Substitutions in a minibinder designed against thioredoxin

Target, thioredoxin from Pseudomonadota: MFVDALKSWTPPYAYMTAMSTSPYISEVSQKEFAARVLEKSREVPVLVDFWAQWCRPCHMLIPTLAKLAGAYAGKFLLAKVNPDNERELATTYGIRSLPTVKIFRNGEVVDEFMGVQPESAIRQIVDRHVSRESDTMVEAALLAHREGKTKEATELLQKAVDTDPDNDRAKSNLQRSISSSHALTTQKSC

Starting binder: QDDLTLRLEDDDFIYWIWLGEIDDEPVIQFAYRRKDDPYNFQGVAFYISREDYDDFAALIREILAQ

All structures and binding outcomes described here are computed, and none is an experimental measurement.

1. The binder substitutions W16E and G43E together give a large predicted loss. In the parent sequence, W16 in strand 2 rests against target W9, and G43 in strand 4 forms a backbone hydrogen bond with target V116. The variant has no reliable pose. Removing an aromatic ring or forcing a charged side chain into the strand pairing could each be responsible.

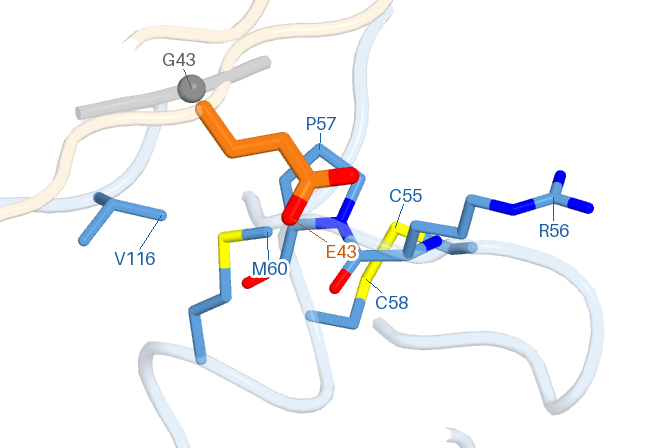
G43E near target P57, M60 and V116, with the variant overlaid on the parent pose (old side chain gray, new orange, target residues blue). These views use one predicted model apiece and draw its polar contacts as dashes; a bond that most other predictions lack is treated as absent in the text.

2. L8M with V27I leaves predicted affinity about the same. In strand 1, M8 reaches target M1, whereas leucine has no stable partner; in strand 3, I27 lies against target W54 as valine does. Binder T5 and A45 pick up target L6 and P57, respectively, but binder Y47 loses its hold on target R96 and L98. These changes may cancel, and the parent sequence is kept.

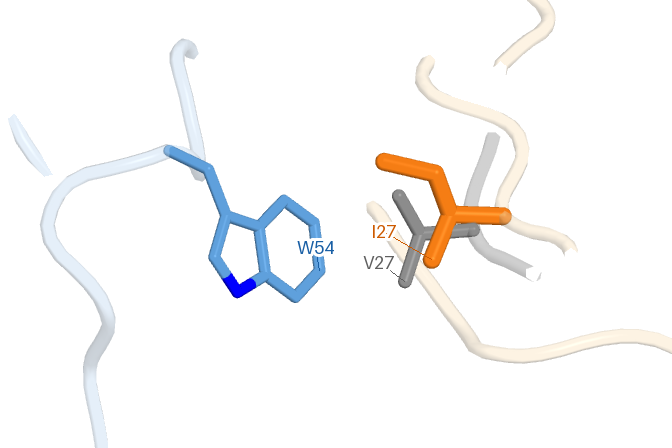
V27I beside target W54.

3. W18Q with F41I is predicted to be tolerated, without advantage. Tryptophan in strand 2 contacts target W9 and R56, while glutamine only grazes R56. The loop residue I41 preserves phenylalanine's hydrophobic contact with target M60. Binder Q42 gains target V116, and binder A31 leaves M60. Neither substitution is retained.

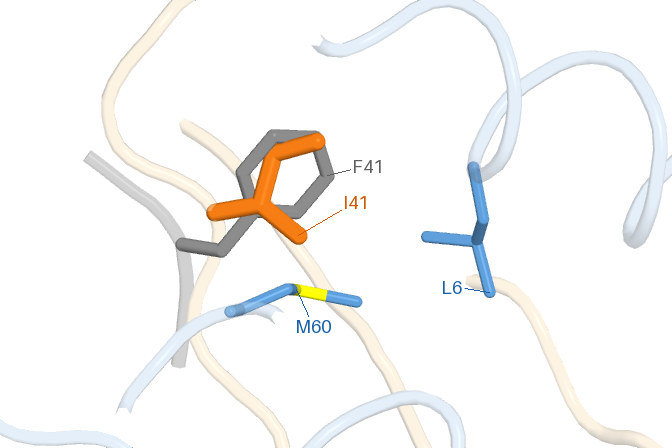
F41I near target L6 and M60, with the parent binder overlaid on the new pose.

4. W18V is expected to reduce affinity. The small branched side chain touches target L6 in place of W9 and R56, and binder A31 again leaves target M60. Valine may be too short to reach R56, although the similar losses tolerated in variant 3 make this a partial explanation at best.

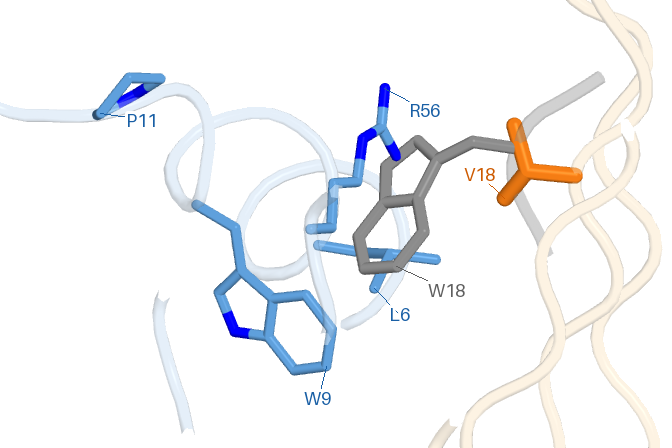
W18V among target L6, W9, P11 and R56.

5. R50E underperforms in silico. Neither side chain at this position in the binder's helix has a stable target contact, and the only loss is between binder W18 and target R56. The charge reversal may act indirectly, but the contacts do not show how.

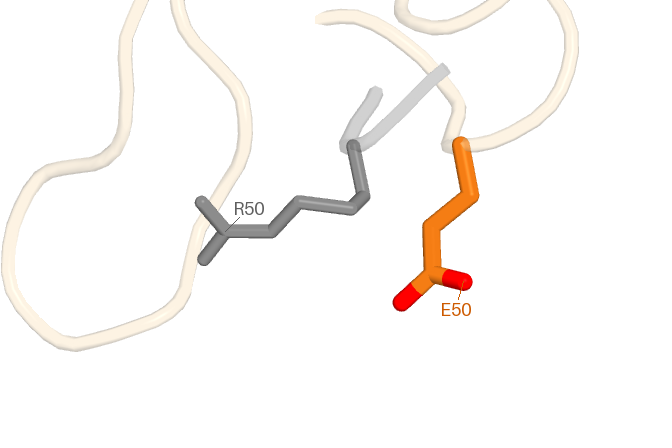
R50E, with no target residue near enough to be drawn.

6. Combining W18F and L64Y is predicted to be severely damaging. F18 keeps target R56 but exchanges target W9 for L6, and binder A31 loses target M60. Position 64, in the binder's helix, stays clear of the target as either residue. These modest changes do not account for so large an effect, and neither substitution can be singled out.

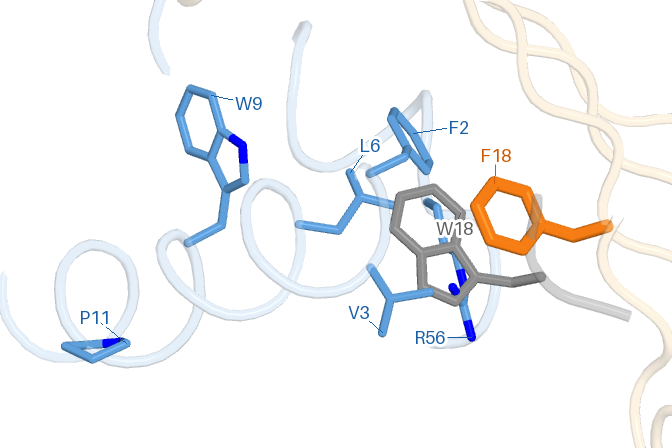
W18F near target L6, W9 and R56.

7. For W16I with G43L, the predicted loss is large. No dependable pose emerges to replace the parent's, in which W16 meets target W9 and G43 pairs with the backbone of target V116. Hydrophobic replacements fail here as acidic ones do in variant 1, suggesting a problem of size or shape at one or both positions.

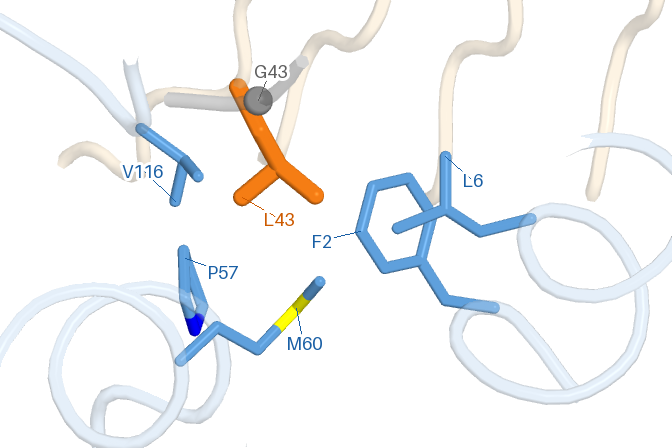
G43L near target P57, M60 and V116.

8. L8R with W18D is expected to reduce affinity. R8, like leucine, finds no stable partner. D18 gives up target W9, touches target F2 and forms a salt bridge with target R56. The pose shifts, and binder D3, W16 and I22 make new contacts, but binder G43 and V44 separate from target V116 and G115, and A31 from target M60. The salt bridge apparently cannot compensate for the disrupted strand pairing.

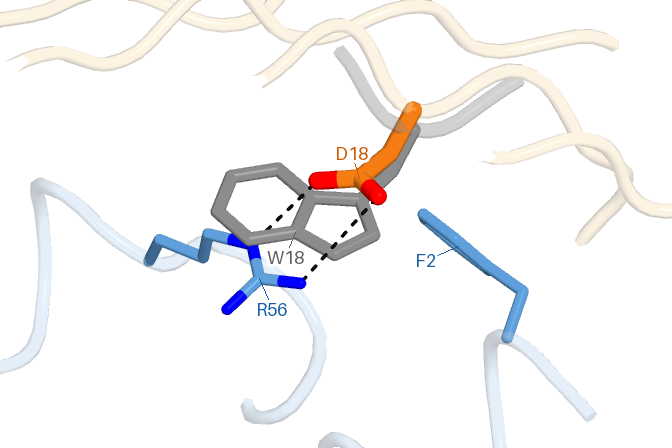
W18D with target F2 and R56, the parent binder overlaid on the new pose.

9. V44A makes little difference to predicted affinity. Valine in strand 4 sits against target G115, whereas alanine only brushes target P57, L98 and G115. Binder W18 loses target R56 and binder Y47 loses target L98, with no evident cost. Valine's bulk seems dispensable, but the parent sequence stays.

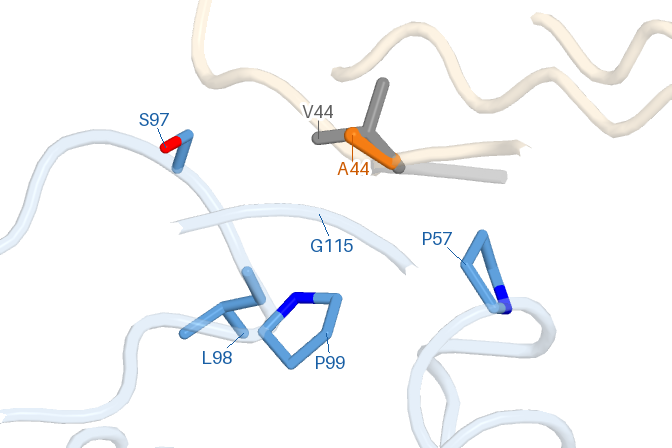
V44A near target P57, L98 and G115.

10. I22Y is expected to enhance affinity. Both side chains lie against target W54 from strand 2, but the tyrosine ring plausibly offers the indole a broader, flatter surface. A salt bridge also appears between binder D3 and target R56 and may contribute. This variant becomes the parent sequence.

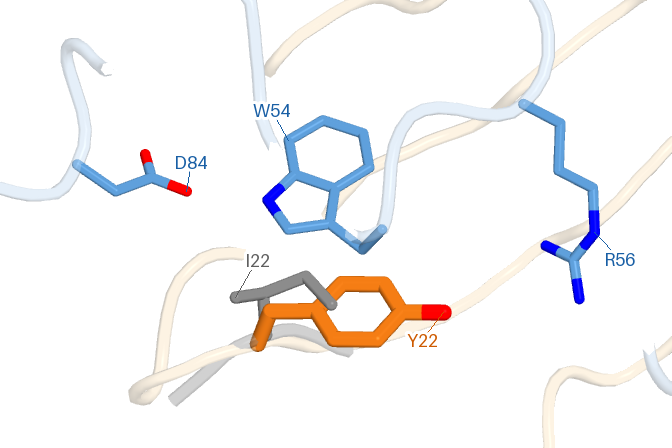
I22Y near target W54, R56 and D84.

11. F46Y is neutral in silico. Either ring in strand 4 rests on target S97, and the added hydroxyl finds no new partner. The parent sequence keeps phenylalanine.

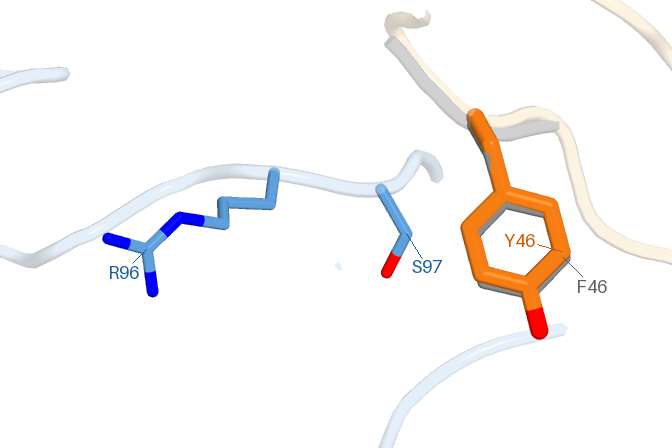
F46Y beside target R96 and S97.

12. L8K with G43A gives a predicted loss. K8 remains out of contact, like leucine. A43 preserves the backbone hydrogen bond to target V116 and adds packing against target P57, M60 and V116, while binder Q29 and A31 lose P57 and M60, respectively. The methyl group may be displacing neighbouring contacts.

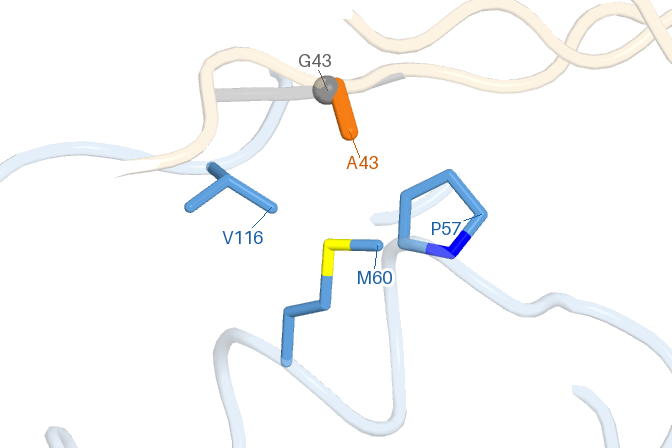
G43A, from the double variant, among target P57, M60 and V116.

13. G43A alone also underperforms in silico. Alanine again keeps glycine's hydrogen bond and presses on target P57, M60 and V116, and binder A31 loses M60. This substitution is therefore sufficient for a predicted loss. The likely reason is that the site has no room for a side chain, which would also fit the glutamate and leucine variants.

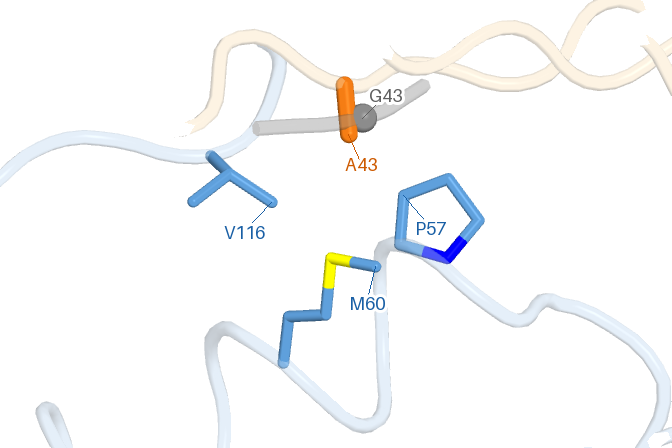
G43A alone, among target P57, M60 and V116.

14. V44L with A45V is expected to reduce affinity sharply. L44 trades valine's packing on target G115 for glancing contacts with it and nearby residues. V45, also in strand 4, retains alanine's contact with target W54 and backbone hydrogen bond to L98, while its side chain meets C55, P57 and L98. Binder F41 gains target W9, and binder D23 approaches the like-charged target D84. Crowding and repulsion are plausible causes, but the two substitutions are not tested separately.

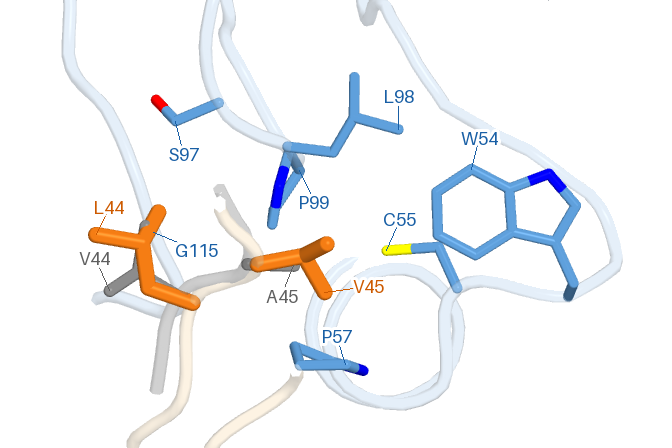
V44L and A45V near target W54, C55, P57, L98 and G115.

15. L8I with F41D is predicted to be advantageous. I8 reaches target M1, which leucine does not. D41 keeps phenylalanine's contact with target M60 and adds a hydrogen bond to target W9, probably accepting it from the indole NH. Binder Q42 gains target V116, while the salt bridge from binder D3 to target R56 lapses. The M1 and V116 contacts also occur in neutral variants, which hints that the hydrogen bond matters, though neither substitution is isolated. Both enter the parent sequence.

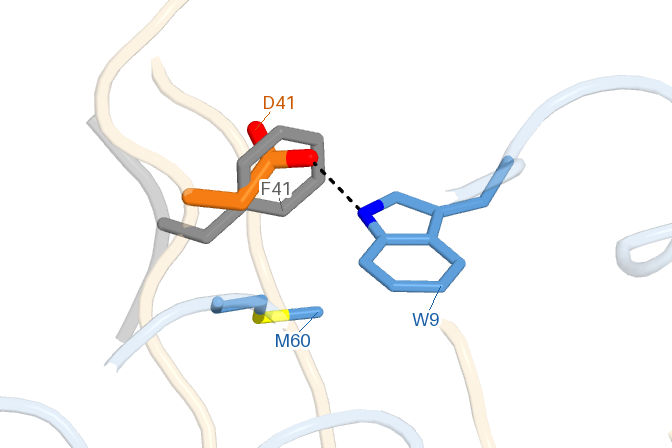
F41D with target W9 and M60.

16. A predicted loss follows R33Y. Arginine in strand 3 only skims target W9, and tyrosine has no stable target contact. However, binder D41 loses its hydrogen bond to W9, and binder Q42 leaves target V116. R33 may therefore help position the neighbouring loop, perhaps by attracting D41. The arginine is kept.

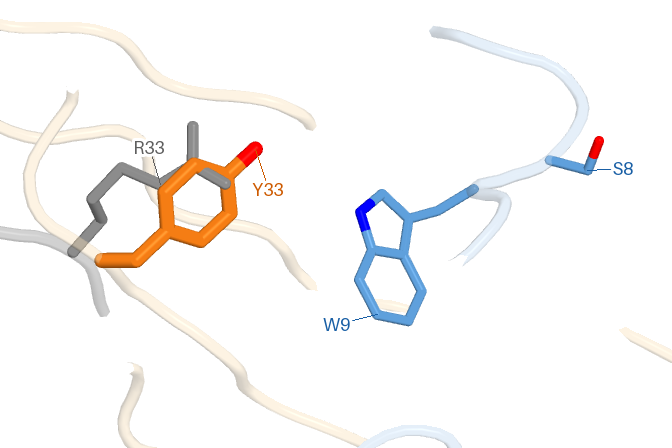
R33Y near target S8 and W9.

17. Y22F with A45R underperforms by a wide margin in silico. In the parent sequence, Y22 lies on target W54, and A45 fits against target W54 and P57 while pairing with the L98 backbone. The variant yields no credible pose. A long, charged arginine in this tight site seems a likelier cause than the missing hydroxyl, although the effects cannot be separated.

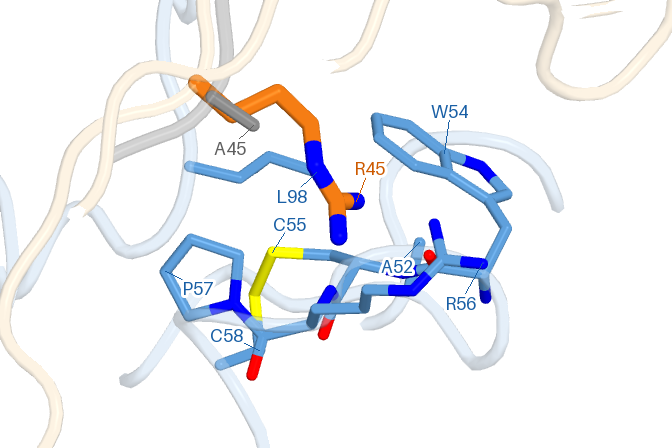
A45R near target W54, C55, P57 and L98, with the variant overlaid on the parent pose.

The best design is variant 15, which carries L8I, I22Y and F41D. It far outperforms the starting binder in silico, and its interface is predicted with confidence.

Final binder: QDDLTLRIEDDDFIYWIWLGEYDDEPVIQFAYRRKDDPYNDQGVAFYISREDYDDFAALIREILAQ

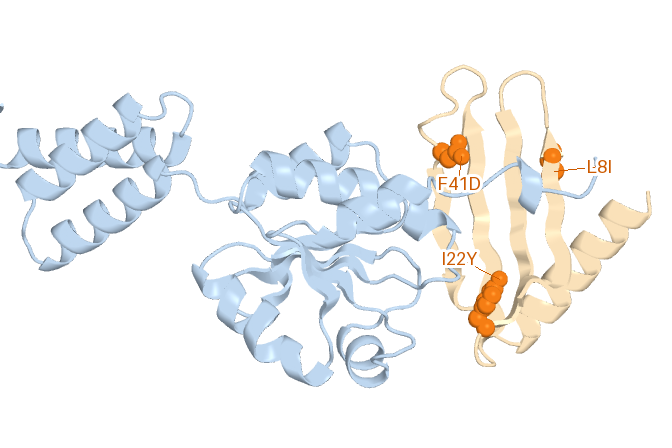
The final complex, with the target pale blue, the binder pale orange and side chains that differ from the start as orange spheres.

The predictions favor a binder that lays an edge strand along the target's loops, with backbone hydrogen bonds from binder G43, A45 and Y47 to target V116, L98 and R96, respectively. Position 43 is best left as glycine, and alanine appears preferable at 45, although its replacements are only tested in pairs. Position 44 accepts valine or alanine, and 46 either phenylalanine or tyrosine.

Target W54 is the main hydrophobic anchor, surrounded by binder Y22, V27, Q29, A45 and Y47, with tyrosine favored over isoleucine at 22. Polar contacts border it: binder Q29 hydrogen-bonds to the backbone of target W54 and R56, binder Y47 to target D84, and the acidic binder residues D2 and E25 form salt bridges with target R56 and R87. Near target W9, M60 and M1, the models favor D41 together with I8, and arginine at 33. No variant replacing binder W18 improves on its parent.

The predictions argue against added bulk where the strand meets target P57, against charge pairs gained at the expense of backbone pairing, and against assuming that positions outside the interface, such as binder R50, can be changed freely.